Scientist: What surface does the binder cover? The target is anaerobic ribonucleoside-triphosphate reductase from Clostridiaceae, possibly just one domain, and the binder is an antibody Fv.

Target sequence: MKIIKRSGNIESFNLEKIRTSLENCANDVNVTLTEGDIKTILSDILSTLEKTRKDASPTSVYEIRGLIYTILINHKFETLCKAYMFEE

Starting design: VH: QVQLQQSGPEVVKPGASVKMSCKASGYTFTKYRIHWVRQKPGQGLDWIGYINPYFGRTDYDEKFKGKATLTSDTSTSTAYMELSSLRSEDTAVYYCAREPYDAFDDEYDNYWGQGTLVTVSS VL: DIVMTQSPDSLAVSLGERVTMNCKSSQSFLGSSSSQSNLAWYQQKPGQSPKLLIYWASTRASGVPDRFSGSGSGTDFTLTISSVQAEDVAVYYCQQDRRRLTFGGGTKLEIK

The predicted pose of the binder on its target:
Amino acid sequence: MKIIKRSGNIESFNLEKIRTSLENCANDVNVTLTEGDIKTILSDILSTLEKTRKDASPTSVYEIRGLIYTILINHKFETLCKAYMFEE
Amino acid sequence: QVQLQQSGPEVVKPGASVKMSCKASGYTFTKYRIHWVRQKPGQGLDWIGYINPYFGRTDYDEKFKGKATLTSDTSTSTAYMELSSLRSEDTAVYYCAREPYDAFDDEYDNYWGQGTLVTVSS
Amino acid sequence: DIVMTQSPDSLAVSLGERVTMNCKSSQSFLGSSSSQSNLAWYQQKPGQSPKLLIYWASTRASGVPDRFSGSGSGTDFTLTISSVQAEDVAVYYCQQDRRRLTFGGGTKLEIK
């Protein structure tokens, strides 16, 4: 899957970037993210993208931020969500 | 252009403290963490810790807890590191570095200060 | 905590030779492909700050010559210089960023 970056450049979508930014942000606000929490968040991102993309169309950084917002709220990570959206 | 400008070299005696600076320009200072890295003469790179300028959050490698104190001033876009109770084995070059990537921007580049040499001589 | 182990500690080669150096991580990275491994390579020339060469295990940073390439996944990573030039004399560090920066011990490259 491809992702459209803020600049308009297109690159391969890399979940490790999302994992790294979530872990770093959680550390910044002293929130514990277990390996299970992270796997669930990343799985929910991918499953949502599959459901909304029947074709191989790219995602965007804006769509990914929106998904992360919704997923973090749904899983009760409100402090992390607030920090992640303000810092980014 | 992103730039990290560090303060000049320091020569100090054992037991003293030193506070060095890392002035950032060319980007939004509060958006990225600043890391500090030590390099003793002829040796490798040794992570000290980081500061998040937005939250003021600091985290340290265990061996630098109590030795290093990281602060920042968002009004001047400057990060600081204070080293206390200096000993001769603390003689090193100290670097500040901004995170090498942003998950949502395609900016992925090398942003290190030039280093601050601290010499602890008896 | 993650430990990064580099080998060899040093090596000396002739100009134009192919050079390979290794980095091993004590923990596996997320994803099995090199393009998803958060592993960086830095070059530090004498008297200079470290300079990013490779990120995500295999992506060259801007301005880095084609002779530099990175590969590997999981716990085992490799930096290759296809034809060593005089200006490549440096120490090379692997590094990972998962909550903290963890550097390997470095590999010193010299020209015979």
């Amino acid at each position: 899957m491809k992702i459209i970056k803020r600049s308009g450049n297109i690159e391969s979508f890399n979940l490790e970037k999302i994992r790294t930014s979530l872990e770093n942000c959680a550390n910044d606000v002293n929130v514990t993210l277990t390996e299970g929490d992270i796997k669930t968040i990343l799985s929910d991102i991918l499953s949502t993208l599959e459901k909304t993309r029947k074709d191989a169309s790219p995602t965007s950084v804006y769509e990914i931020r929106g998904l992360i917002y919704t997923i973090l709220i749904n899983h009760k990570f409100e402090t992390l969500c607030k920090a992640y959206m303000f810092e980014e | 252009q992103v730039q990290l400008q560090q303060s000049g070299p320091e020569v100090v005696k054992p037991g003293a403290s030193v506070k060095m600076s890392c002035k950032a320009s060319g980007y939004t200072f509060t958006k990225y963490r600043i890391h500090w890295v030590r390099q003793k003469p002829g040796q490798g790179l040794d992570w000290i810790g980081y500061i998040n300028p937005y939250f003021g959050r600091t985290d340290y490698d265990e061996k630098f807890k109590g030795k290093a104190t990281l602060t920042s001033d968002t009004s001047t876009s400057t990060a600081y590191m204070e080293l206390s109770s200096l000993r001769s084995e603390d003689t090193a070059v100290y670097y500040c570095a901004r995170e090498p990537y942003d998950a949502f921007d395609d900016e992925y580049d090398n942003y290190w200060g030039q280093g601050t040499l601290v010499t602890v001589s008896s | 905590d993650i430990v990064m182990t580099q080998s060899p500690d040093s090596l000396a080669v002739s100009l134009g030779e192919r050079v390979t150096m290794n980095c091993k991580s004590s923990q596996s990275f997320l994803g099995s492909s090199s393009s998803q491994s958060n592993l960086a390579w830095y070059q530090q020339k004498p008297g200079q700050s470290p300079k990013l060469l490779i990120y995500w295990a295999s992506t060259r940073a801007s301005g880095v010559p084609d002779r530099f390439s990175g590969s590997g996944s999981g716990t085992d990573f490799t930096l290759t210089i296809s034809s060593v030039q005089a200006e490549d004399v440096a120490v090379y560090y692997c590094q990972q960023d998962r909550r903290r920066l963890t550097f390997g011990g470095g590999t010193k490259l010299e020209i015979k």

Colleague: Mostly a helix running from Glu16 to Val29, plus nearby helices and the region around Lys5. HC and LC mark the binder's heavy and light chains, each numbered sequentially. All structures and binding effects here are computed, not measured.

Scientist: The first round is HC Y54D + LC L30R. HC Tyr54 grazes target Phe86, and LC Leu30 rests against target Glu16 and Arg19. What happens?

Colleague: Predicted affinity decreases sharply. No reliable pose emerges, so the new contacts are unknown. Arginine might repel target Arg19, but either edit could be responsible.

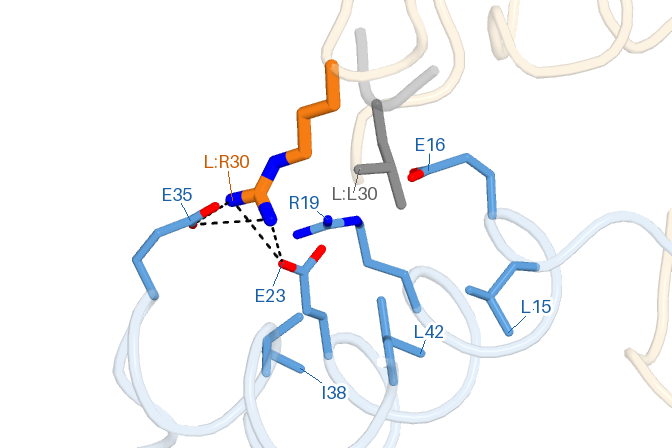
LC L30R near target Glu16, Arg19 and Glu23, with the old side chain gray, the new one orange and target residues blue. Throughout, dashed lines are the polar contacts of just the one model drawn; the text goes by what most predictions agree on, which may be fewer bonds.

Scientist: Back on the start, what about HC F55M + HC D59Y? Phe55 packs against target Val29 and Ala83, and Asp59 hydrogen-bonds to target Asn27.

Colleague: A large predicted loss, with the binding mode uncertain. Flexible methionine may fit that nonpolar patch less well than a ring, or tyrosine may crowd Asn27.

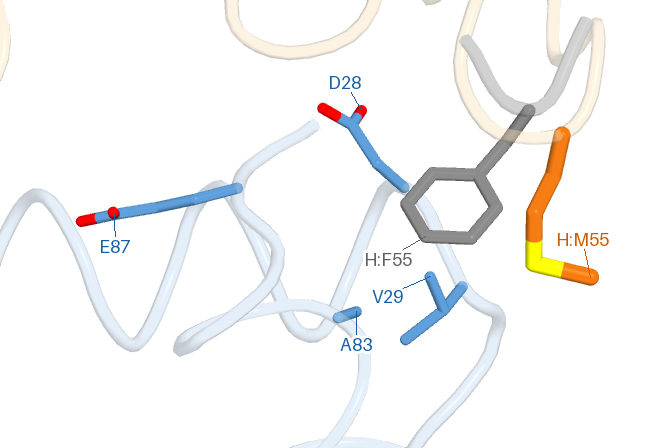
HC F55M near target Val29 and Ala83.

Scientist: And LC W56L + LC R98S? Trp56 lies against target Asn14, Glu16 and Lys17. Arg98 forms salt bridges with target Glu23 and Glu35, close to the positive Arg19.

Colleague: The pair is predicted to be tolerated, with no real change, and isn't kept. Leu56 only brushes the same residues, while Ser98 hydrogen-bonds to target Asn24. That bond and relief from repulsion may offset the lost contacts.

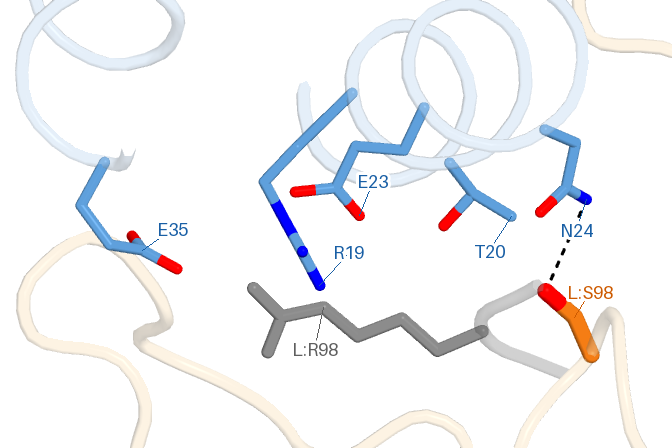
LC R98S near target Arg19, Glu23, Asn24 and Glu35.

Scientist: Next is HC F55D + HC F104W. Phe55 covers the Val29 patch, and Phe104 nestles among target Ile18, Val61, Ile64, Arg65 and Tyr84.

Colleague: This is predicted to weaken binding greatly, leaving no trustworthy pose. Aspartate brings charge to a nonpolar patch, and tryptophan may overfill the pocket.

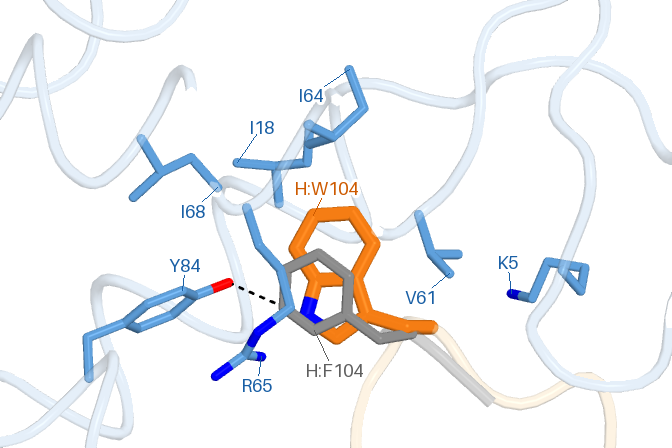
HC F104W among target Ile18, Val61, Ile64, Arg65 and Tyr84.

Scientist: What of HC F55N + HC E99S? Alongside Phe55, this changes a glutamate that just reaches target Asn24.

Colleague: Predicted affinity falls steeply, and the placement is unresolved. Small, polar asparagine probably covers Val29 and Ala83 poorly, though Glu99 could also be supporting its own loop.

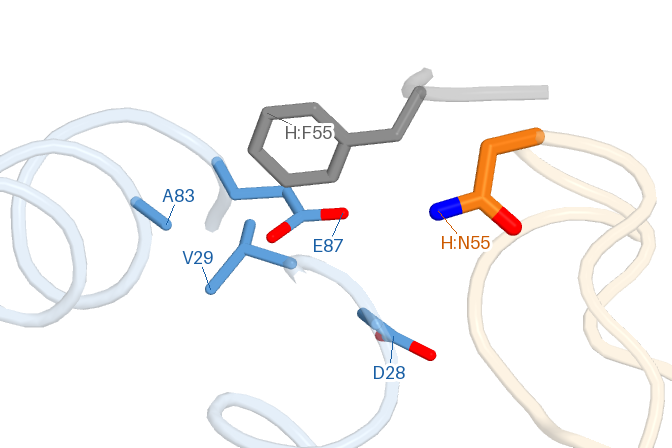
HC F55N beside target Asp28, Val29 and Ala83.

Scientist: Then HC F55R + HC D106Q? The ring on Val29 and Ala83 becomes arginine. Asp106 leans on target Lys5 and hydrogen-bonds to Ser7 and Asn9.

Colleague: It is predicted to be very damaging, without a dependable pose. Plausibly the patch disfavors charge, or neutral glutamine suits the neighborhood of Lys5 less well.

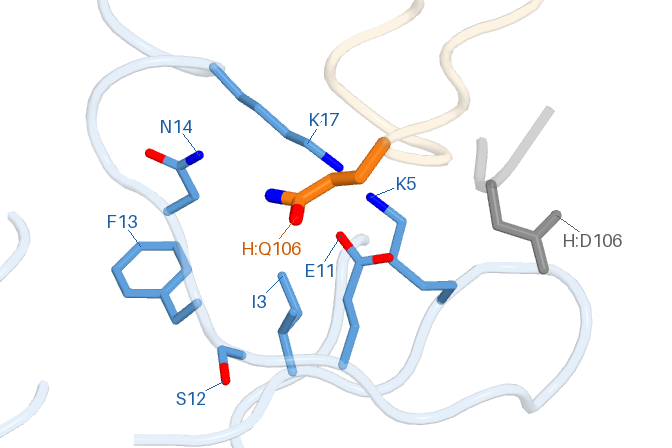
HC D106Q laid onto the earlier design's pose, near target Lys5, Asn14 and Lys17.

Scientist: How does HC F55Y + LC N38D fare? Position 55 keeps a ring, and Asn38 contacts target Glu16 and hydrogen-bonds to Thr20.

Colleague: A predicted loss, less severe than the earlier ones, though the pose remains uncertain. Aspartate may repel Glu16, and tyrosine's hydroxyl may sit poorly against nonpolar residues.

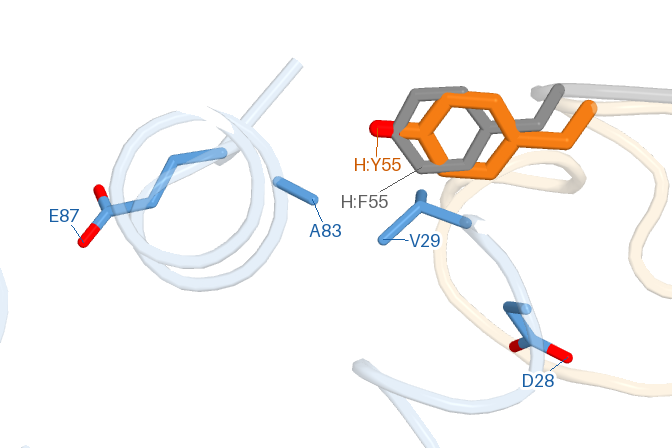
HC F55Y near target Val29 and Ala83.

Scientist: And HC F55Y + HC D59L, pairing that tyrosine with a change to the aspartate bonded to target Asn27?

Colleague: Predicted affinity decreases, again with no convincing pose. Leucine's side chain cannot make that hydrogen bond, but the tyrosine shared by both rounds is also suspect.

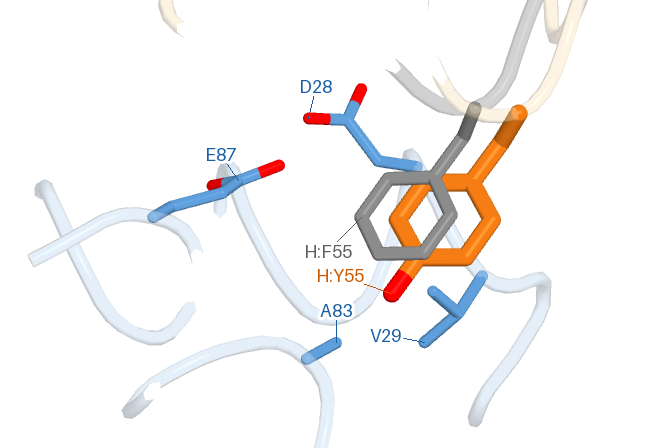
HC F55Y beside target Asp28, Val29 and Ala83.

Scientist: Now HC R57K + LC N38P. Arg57 hydrogen-bonds to the backbone of target Asn27 and packs against Asp28. Asn38 meets target Glu16 and Thr20.

Colleague: A predicted gain, and this becomes the parent sequence. Lys57 keeps both contacts and adds a hydrogen bond to target Asn30. Pro38 makes no lasting contact, LC Arg99 now packs against target Asn24, and HC Asp106 loses its bond to Asn9. The added bond may help, or proline may steady its loop; the two can't be separated.

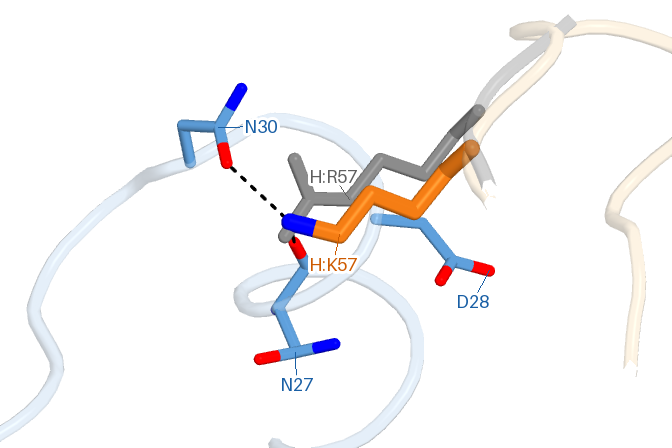
HC R57K with target Asn27, Asp28 and Asn30.

Scientist: On that parent sequence, what does LC R99K do? Arg99 lies against target Asn24 and Asn27.

Colleague: It is predicted to weaken binding. Lysine only skims Asn24. Since the charge is unchanged, arginine's broad, flat tip probably supplies the useful packing.

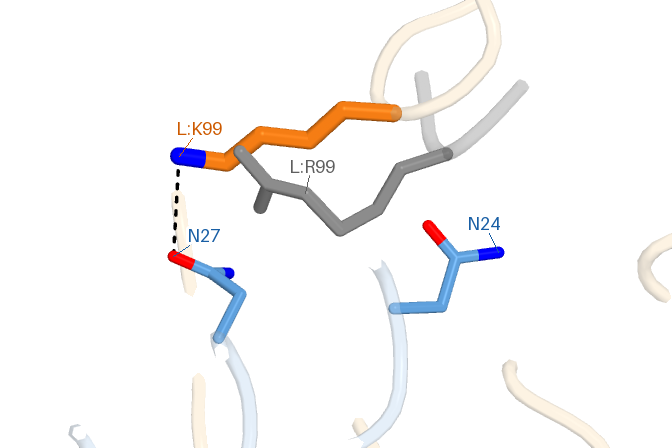
LC R99K beside target Asn24 and Asn27.

Scientist: And LC L30K? Leu30 now only grazes target Glu16.

Colleague: Predicted affinity is essentially unchanged, and the parent sequence stays. Lysine brushes target Glu16 and Glu35 without forming a salt bridge, so this position seems peripheral here.

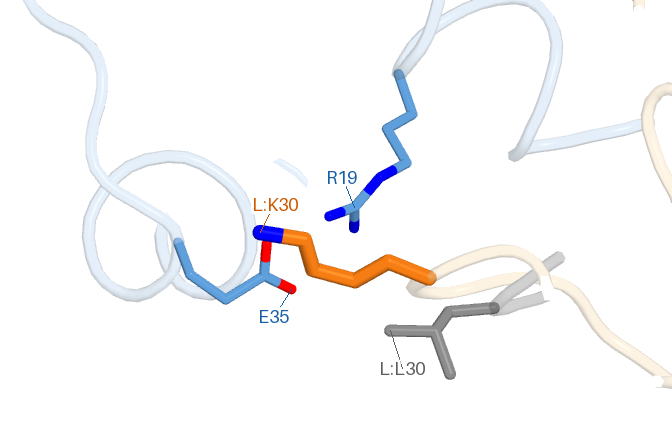
LC L30K near target Arg19 and Glu35.

Scientist: What about HC R33L + HC Y54F? Arg33 packs against target Asn24, hydrogen-bonds to its backbone and forms a salt bridge with Asp28. Tyr54 rests on target Phe86.

Colleague: A large predicted loss, with no credible pose. Leucine can replace neither polar interaction, making it the likelier cause, although the missing tyrosine hydroxyl isn't tested separately.

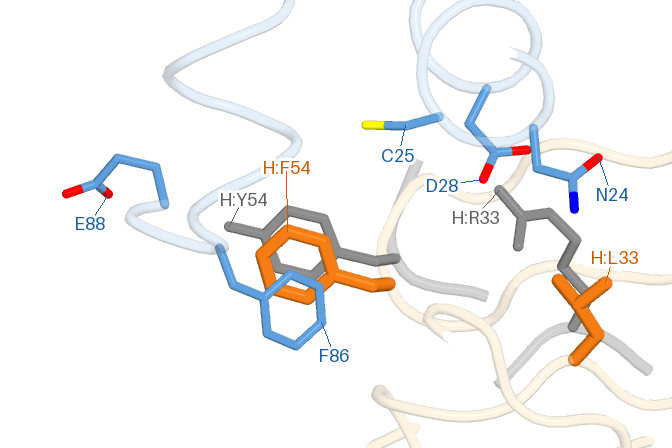
HC R33L + HC Y54F near target Asn24, Asp28 and Phe86.

Scientist: Consider HC Y54R + LC S32D. Tyr54 sits against target Phe86, and Ser32 makes glancing contact with target Glu16.

Colleague: Predicted affinity increases, so both edits join the parent sequence. Arg54 hydrogen-bonds to the backbones of target Ala83 and Phe86, Asp32 stays marginal, and HC Asp106 regains its bond to Asn9. Arginine's reach to backbone carbonyls is a plausible explanation, but it isn't isolated.

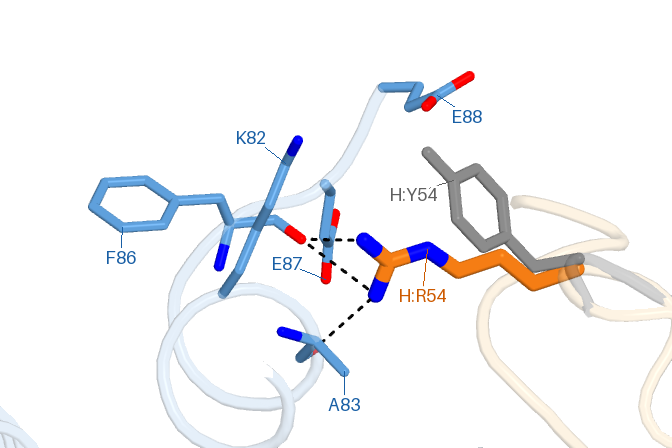
HC Y54R near target Ala83, Phe86 and Glu88.

Scientist: What follows from LC G31S? The backbone of Gly31 hydrogen-bonds to target Glu16.

Colleague: The edit is predicted to be damaging. Serine bonds to Glu16 too, but HC Arg54 loses its bond to target Phe86, and LC Arg98 loses those to Thr20 and Asn24. Perhaps glycine permits a loop shape that seats the whole binder better.

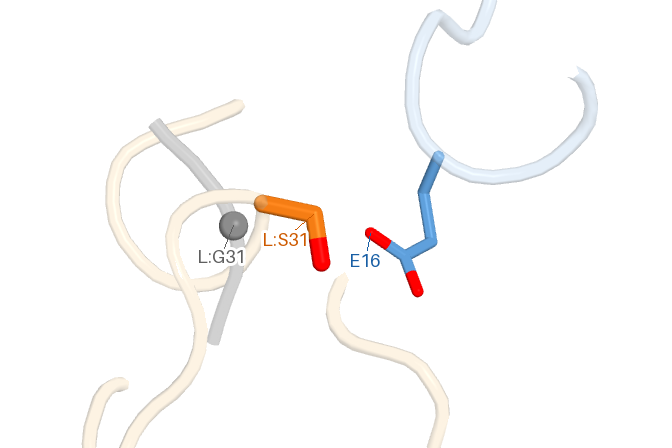
LC G31S beside target Glu16.

Scientist: And HC F55Y + LC F29L? Phe55 still covers target Val29 and Ala83, while LC Phe29 scarcely reaches target Glu16.

Colleague: That is predicted to weaken binding. Tyr55 keeps Val29 but loses Ala83, and Leu29 has no persistent contact. HC Arg54 loses both backbone bonds, and HC Asp106 its bond to Asn9. The hydroxyl may displace the heavy-chain loop, consistent with the other tyrosine rounds, though Leu29 could contribute.

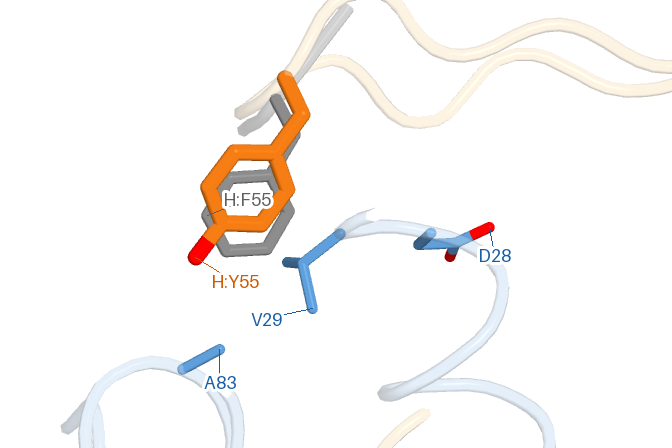
HC F55Y with target Asp28, Val29 and Ala83.

Scientist: What about HC Y101G? Tyr101 packs against target Thr20 and Ser21.

Colleague: It is predicted to be advantageous and is kept. Glycine makes no stable contact, but HC Asp105 gains a backbone hydrogen bond to target Lys5, and HC Asp106 packs against Ser7 and bonds to its backbone. Asp106 gives up Lys5 and Asn9, and LC Arg98 loses its bond to Thr20. Removing the ring may let the loop settle more favorably.

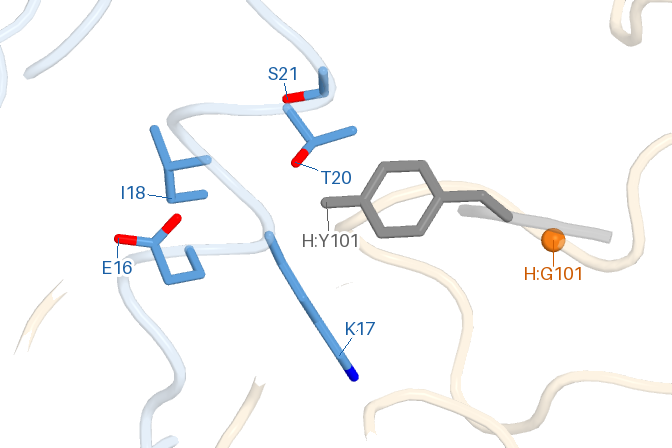
HC Y101G near target Thr20 and Ser21.

Scientist: Which design comes out best overall?

Colleague: The one carrying HC Y54R + HC R57K + HC Y101G + LC S32D + LC N38P. Its predicted binding is far stronger than the start's, with a confidently modelled interface.

Final design: VH: QVQLQQSGPEVVKPGASVKMSCKASGYTFTKYRIHWVRQKPGQGLDWIGYINPRFGKTDYDEKFKGKATLTSDTSTSTAYMELSSLRSEDTAVYYCAREPGDAFDDEYDNYWGQGTLVTVSS VL: DIVMTQSPDSLAVSLGERVTMNCKSSQSFLGDSSSQSPLAWYQQKPGQSPKLLIYWASTRASGVPDRFSGSGSGTDFTLTISSVQAEDVAVYYCQQDRRRLTFGGGTKLEIK

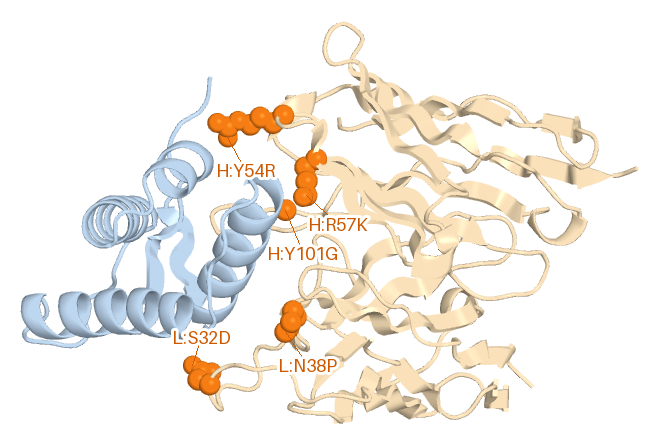
The whole final complex, with the target pale blue, the binder pale orange and side chains that differ from the start as orange spheres.

Scientist: So what does this target want from a binder?

Colleague: The predictions favor phenylalanine at HC 55, over target Val29 and Ala83, and at HC 104, in the pocket around Ile18 and Tyr84. Every replacement accompanies a predicted loss, though always alongside another edit.

Target Asn24, Asn27, Asp28 and Asn30 suit polar partners: HC Arg33, Tyr50, Asn52 and Lys57, with packing from LC Arg99. HC Arg54 supplies hydrogen bonds to the target backbone at Ala83 and Phe86, while HC Asp105 and Asp106 engage Lys5 and Ser7. Glycine is favored at HC 101 and LC 31, apparently for loop fit, whereas LC 30, 56 and 98 tolerate some change.

The predictions argue against polar groups on the Val29 patch, removing the charge that meets Asp28, and swapping LC Arg99 for lysine. They also caution against keeping a side chain merely because it touches the target.